The target is ribosome maturation factor RimP from Chlorobium chlorochromatii.

Target sequence: MQDRVERVTRYIDNVMANTEGTRAEGVYVVSVALKGRAGQQKLEVLVDSDKGIAVEQCAWVSRRILEKLEEDDEPLSEEIAIEVSSPGLGTPLQLPRQYYRHLGKLLHVRYRTPEGAEAEIEGYLQEAQLDGVNGGDSADSVIVLKPKVQGKRPRNAQPLENIRLPLSRIIKAVPEAEL

Starting minibinder sequence: MRKIIAIVRIKVSEIESAESLRLLMEELDIKKIEVNGNVFPLDLTEDQLKKFKEIVLANPEYNLKVTDKSGKTVEKIMDAGPSGRLSLVLEEEN

The two are predicted to dock like this:
Amino acid sequence: MQDRVERVTRYIDNVMANTEGTRAEGVYVVSVALKGRAGQQKLEVLVDSDKGIAVEQCAWVSRRILEKLEEDDEPLSEEIAIEVSSPGLGTPLQLPRQYYRHLGKLLHVRYRTPEGAEAEIEGYLQEAQLDGVNGGDSADSVIVLKPKVQGKRPRNAQPLENIRLPLSRIIKAVPEAEL
Amino acid sequence: MRKIIAIVRIKVSEIESAESLRLLMEELDIKKIEVNGNVFPLDLTEDQLKKFKEIVLANPEYNLKVTDKSGKTVEKIMDAGPSGRLSLVLEEEN
């Protein structure tokens, strides 16, 4: 089980290291997860792109992973299905890098205040200041949200200030549909 | 020898143009897709893409028949759900 996952993950890493100049340039892996029941297991590969993921890019990745598996002289011990897909609305952001394509868009964020309490906000992502290629490992990585007034009713008529959140205090961030 | 199965799972709303669907089909060696008997070839028009999406979104289940460039067909019933799910399968056999 784990040996198959490690081998397939290595193939995925190889495919992603060779996307420059291809249809899939800029695509990266968000997660790889084993899902399903015994006898019906699949490896779910979630991919994204800074400019937004396109369906043909998912297909390119899926084809190249299949090709790597076919080229290997060392057969897998059991059949495995490999599913490539993009994140949908309602799927929590897993990598700091994913914030970039959500600039200007609505997020539902659960976070921890400096006092240790849990709080939630719906807000539009105004800024993402992320360190490194994937971001998020530095204490200096932050996002800035503009609160959505519609969800809170403007009872006091006070303007809501933007909120600056270190990634380290974010428990969960979920992209939401704009209707 | 063993089957190697790769799956591309998308929602039809994520297909932005006829060119995007054509490129996805080309990458997967698909010659045409049939949805509830309606044929969508590689050179489909934007109007045909619109019809493709409409059929998938209007039917909780639909019959999907995929013909690859070698003429091999695979047919199955798809659960579209409210989001218009589409799964395309690559299989390799020896």

All structures and binding outcomes here are computed predictions, not measurements.

Does Ser83→Glu, at a binder loop position with no steady target contact, leave binding unchanged?

No, predicted binding goes up slightly, and this variant becomes the baseline. The glutamate grazes target Gly88 and Leu89, while binder Lys11 gains a hydrogen bond to target Ser86. The longer side chain may help by reaching this target loop.

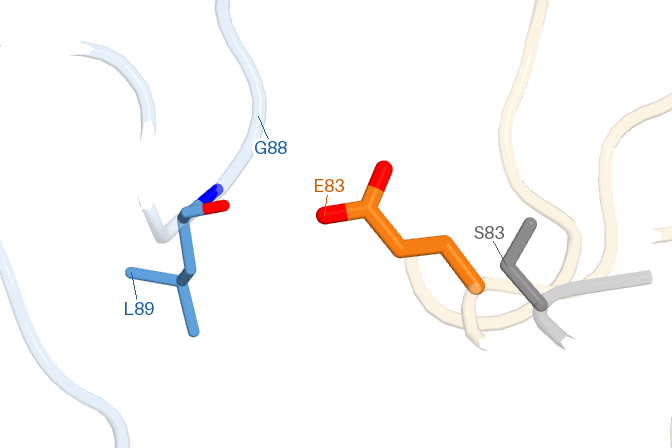
Ser83→Glu beside target Gly88 and Leu89, with the old side chain gray, the new one orange and target residues blue. Only one of the repeated predictions is pictured each time, with dashes for its possible hydrogen bonds; the text follows the consensus of the predictions, so the two can differ.

What's the binding verdict on Ile10→Phe, where the isoleucine, in the binder's first strand, rests against target Val55?

Indifferent: no real change is predicted, so the baseline stays. The ring also rests on Val55, apparently finding no extra surface for its bulk. Elsewhere, contacts come and go, and binder Lys11 loses its bond to target Ser86.

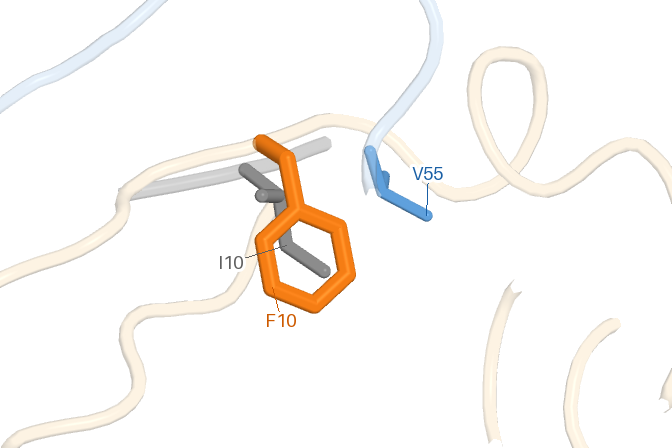
Ile10→Phe beside target Val55.

How would you describe the impact of Met1→Ser + Lys11→Pro, given that binder Met1 has no steady contact and Lys11 hydrogen-bonds to target Ser86?

Negative, most likely: predicted binding weakens, and the pair is set aside. Ser1 finds no partner, and Pro11 only brushes target Ser86 and Gly88. Proline cannot donate hydrogen bonds, but the previous step loses a Lys11 bond without penalty, so that is probably not the whole explanation.

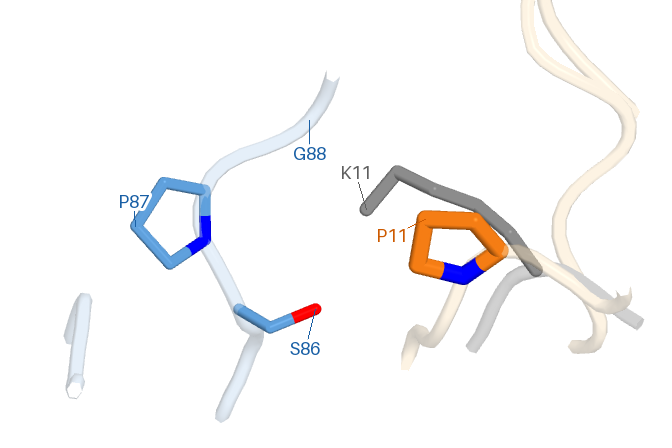
Lys11→Pro beside target Ser86, Pro87 and Gly88.

With binder Met1 free, Ile10 against target Val55, and Leu24 against Val55 and Ala59, is Met1→Ser + Ile10→Phe + Leu24→Ala a stronger binder than the baseline, or a weaker one?

A stronger binder in the model, and all three substitutions carry forward. Ser1 stays free, Ala24 meets target Val55 and Glu56, and Phe10 spreads across target Ile53, Ala54, Val55, Cys58 and Ser86. Since phenylalanine alone makes no difference, trimming binder helix residue 24 may give the ring room to settle, though no variant isolates that effect.

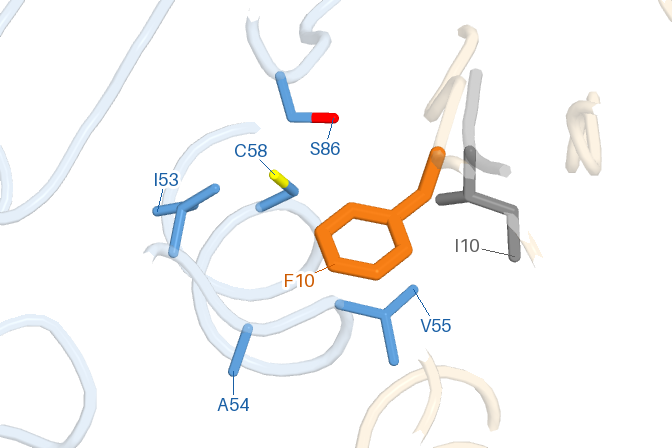
Ile10→Phe among target Ile53, Ala54, Val55, Cys58 and Ser86.

Binder Ile4 touches target Leu66, Leu69 and Leu76, Leu28 touches target Ala59, and Arg85 hydrogen-bonds to the target backbone at Ser86 and Pro87. Is Ile4→Asn + Leu28→Ser + Arg85→Ser a gain-of-affinity combination?

No, predicted affinity is about the same, and the baseline holds. Asn4 keeps target Leu69 and bonds to the backbone of Ile80, Ser28 skims target Ala59 and Arg63, and Ser85 loses contact. New hydrogen bonding may offset the lost nonpolar packing.

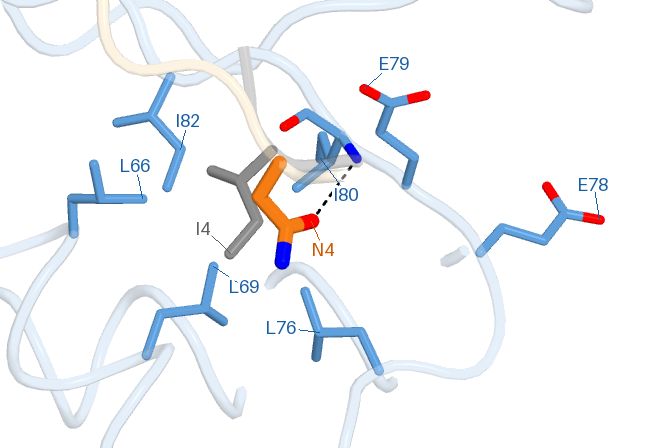
Ile4→Asn near target Leu66, Leu69, Leu76 and Ile80.

Does Val8→Asn + Phe10→Lys + Leu28→Trp leave binding unchanged, when these binder residues respectively cover target Cys58, the patch around Val55, and Ala59?

No, predicted binding drops sharply, and the variant is discarded. The binder shifts position: Asn8 bonds to target Ser86, Lys10 bonds to the backbone of target Ile53 but approaches Arg101, and Trp28 lies along the target helix from Ala59 to Leu66. Charge repulsion, lost hydrophobic packing and tryptophan's bulk could each contribute.

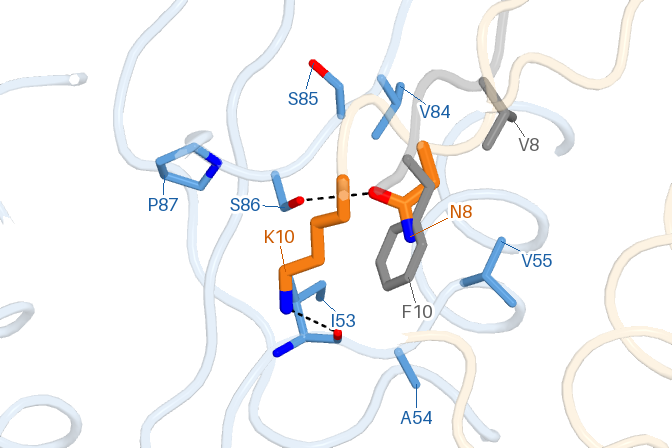
Phe10→Lys + Val8→Asn near target Ile53, Ala54, Val55 and Ser86.

What's the binding verdict on Ala6→Leu + Lys11→Pro, where binder Ala6 touches target Leu66 and Lys11 now hardly reaches target Ser86?

Favorable: slightly stronger predicted binding, so both join the baseline. Leu6 contacts target Ser62, Leu66 and Ile82, plausibly filling space between the target's helix and strand, although the two substitutions are not separated. Pro11 only grazes Ser86, and may be tolerated here because the lysine has already lost its hydrogen bonding.

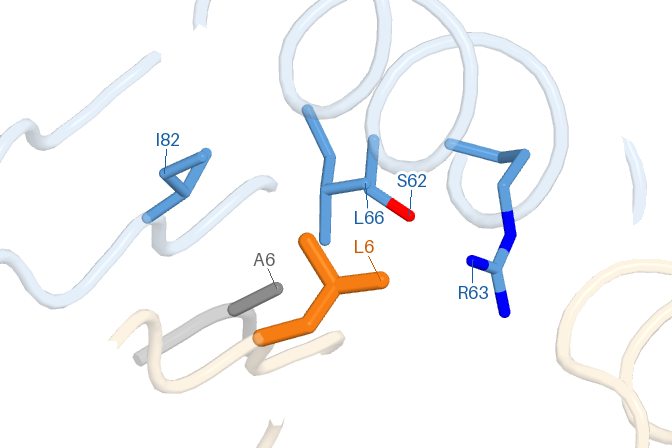
Ala6→Leu among target Ser62, Arg63, Leu66 and Ile82.

Binder Phe10 covers the target's Val55 patch, Phe52 has no steady contact, and Glu92 pairs with target Arg63 while sitting near the like-charged Glu70. How would you describe the impact of Phe10→Tyr + Phe52→Leu + Glu92→Ile?

Negligible, the prediction suggests, and none is kept. Tyr10 retains the ring's contacts and bonds to the backbone of target Ile53, while Leu52 stays off the interface. Ile92 gives up both the salt bridge and the repulsion to rest on target Leu66, perhaps an even trade.

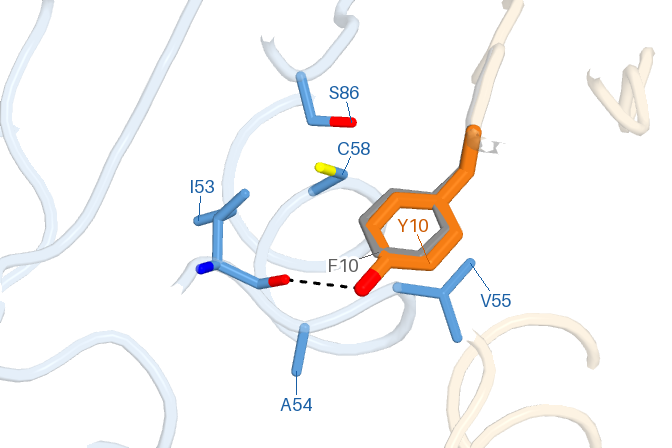
Phe10→Tyr among target Ile53, Ala54, Val55, Cys58 and Ser86.

Which better describes Asp29→Gln, at a binder loop residue salt-bridged to target Arg63: stronger than the baseline, or weaker?

Neither; it is predicted to bind equivalently, and Asp29 stays. The neutral glutamine makes only glancing contact with Arg63. The bridge seems dispensable, possibly because binder Glu92 also pairs with that arginine.

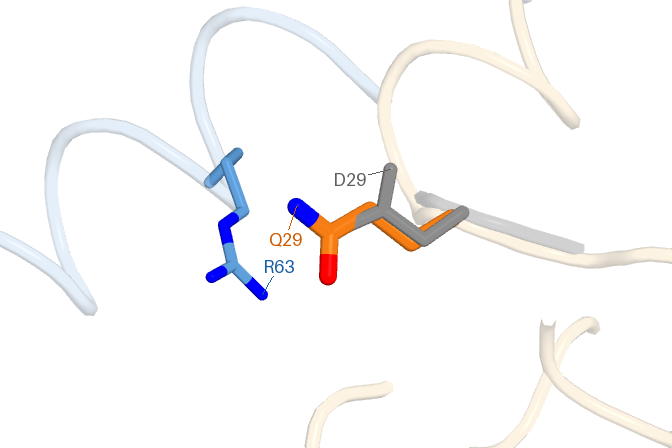
Asp29→Gln beside target Arg63.

Binder Lys3 lies against target Glu79 and pairs backbones with Glu78 and Ile80, while binder Leu28 touches target Ala59 and bonds through its backbone to Arg63. Is Lys3→Arg + Leu28→Asp a gain-of-affinity pair?

No, computed affinity is essentially unchanged, as is the baseline. Arg3 preserves the backbone pairing and adds a salt bridge to target Glu79, and Asp28 forms one with target Arg63. Such bridges may only repay the cost of drawing charged groups away from water.

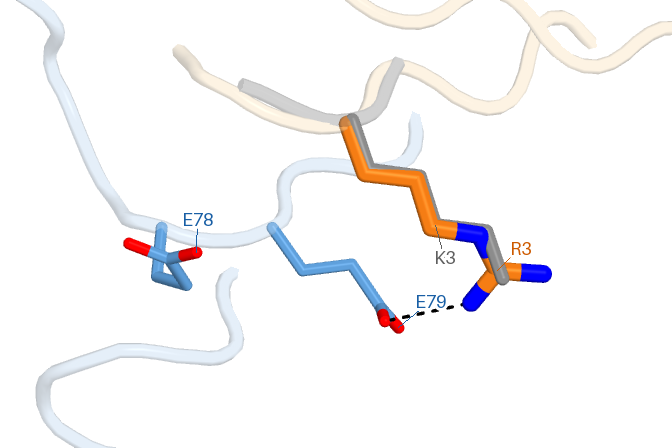
Lys3→Arg beside target Glu78 and Glu79.

Binder Ser1 brushes target Glu78, Lys3 pairs with the target backbone at Glu78 and Ile80, and Ala24 sits against target Val55 and Glu56. Does Ser1→Ile + Lys3→Asn + Ala24→Lys leave binding unchanged?

No, predicted binding falls steeply, and the baseline stands. The binder cannot be placed reliably, so there are no new contacts to interpret. A long, charged lysine crowding Val55 is one suspect, but the other substitutions cannot be cleared.

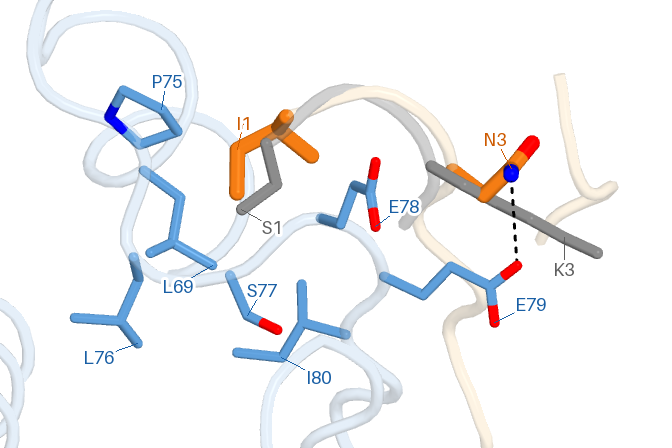
Lys3→Asn + Ser1→Ile with target Leu69 and the stretch from Pro75 to Ile80.

What's the binding verdict on Phe10→Met, which replaces the binder ring spanning target Ile53, Ala54, Val55, Cys58 and Ser86?

Indifferent: modelled binding hardly moves, and Phe10 remains. Methionine keeps Ile53, Ala54 and Val55 but lets go of Cys58 and Ser86. Binder Arg9 and Glu14 gain hydrogen bonds to target Ser86, and Glu14 pairs with target Arg101, which may compensate.

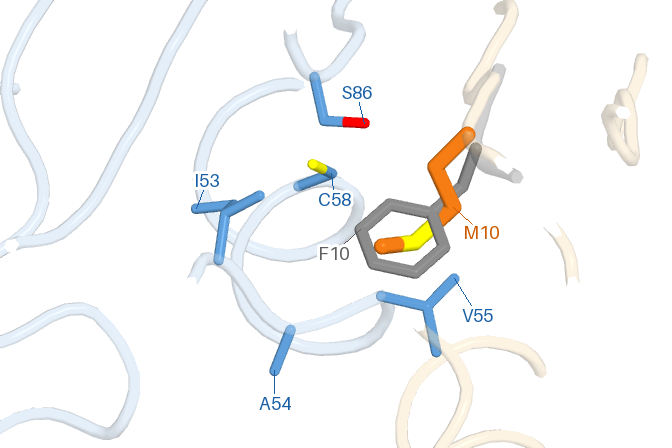
Phe10→Met among target Ile53, Ala54, Val55, Cys58 and Ser86.

How would you describe the impact of Glu27→Asn, at a binder helix residue that forms salt bridges with target Arg23 and Arg64, leans on Ala59 and Trp60, and bonds through its backbone to Arg63?

Most likely negligible, going by the prediction, so Glu27 is retained. Asparagine loses the salt bridges but preserves the packing and backbone bond, suggesting that charge adds little here.

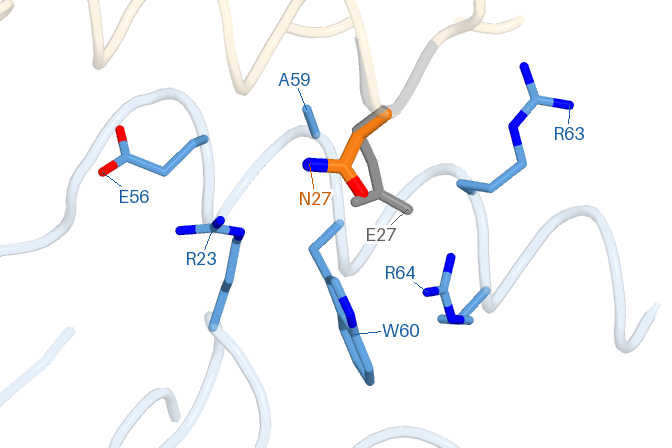
Glu27→Asn near target Arg23, Ala59, Trp60, Arg63 and Arg64.

With binder Phe10 on the target's Val55 patch and Leu23 against target Glu56, is Phe10→Gln + Leu23→Lys a stronger binder than the baseline, or a weaker one?

Neither; its expected binding is equivalent, and it is not adopted. Gln10 touches target Val55 and Ser86 and bonds to the backbone of Ile53 and Val55. Lys23 still meets target Glu56, and its backbone bonds to target Arg23. These hydrogen bonds may stand in for the ring's packing.

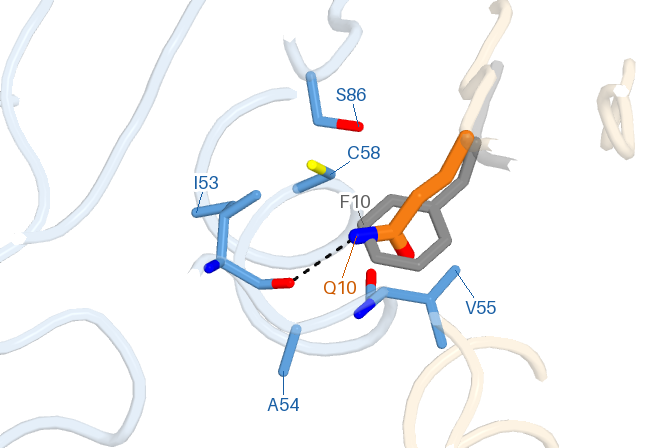
Phe10→Gln among target Ile53, Ala54, Val55, Cys58 and Ser86.

Which design comes out best overall?

The one carrying Met1→Ser + Ala6→Leu + Ile10→Phe + Lys11→Pro + Leu24→Ala + Ser83→Glu. It is predicted to bind far better than the start, with a confidently modelled interface.

Final sequence: SRKIILIVRFPVSEIESAESLRLAMEELDIKKIEVNGNVFPLDLTEDQLKKFKEIVLANPEYNLKVTDKSGKTVEKIMDAGPEGRLSLVLEEEN

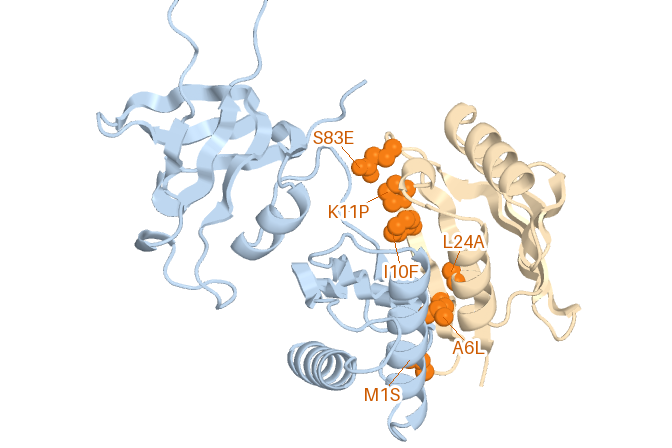
The final complex, with the target pale blue, the binder pale orange and side chains that differ from the start as orange spheres.

What does this target want from a binder?

The predictions favor a strand whose residues 3, 5, 7 and 9 pair backbones with target Glu78 through Val84. Nonpolar side chains at binder positions 4, 6 and 8 face the target helix, with leucine at 6 also reaching Ile82. At binder position 10, they favor phenylalanine on the target's Val55 patch, together with a small alanine at 24. Methionine also serves at 10, as do tyrosine and glutamine in the combinations tried. Glutamate at binder position 83 adds a little.

Binder residues 27 to 29 sit by target Ala59 and Arg63 and accept modest polar side chains, but adding or removing salt bridges there changes little. The predictions caution against the combinations that put lysine at binder position 10 or 24, beside the Val55 patch, or asparagine at 8 with tryptophan at 28, though none of those substitutions is tested alone.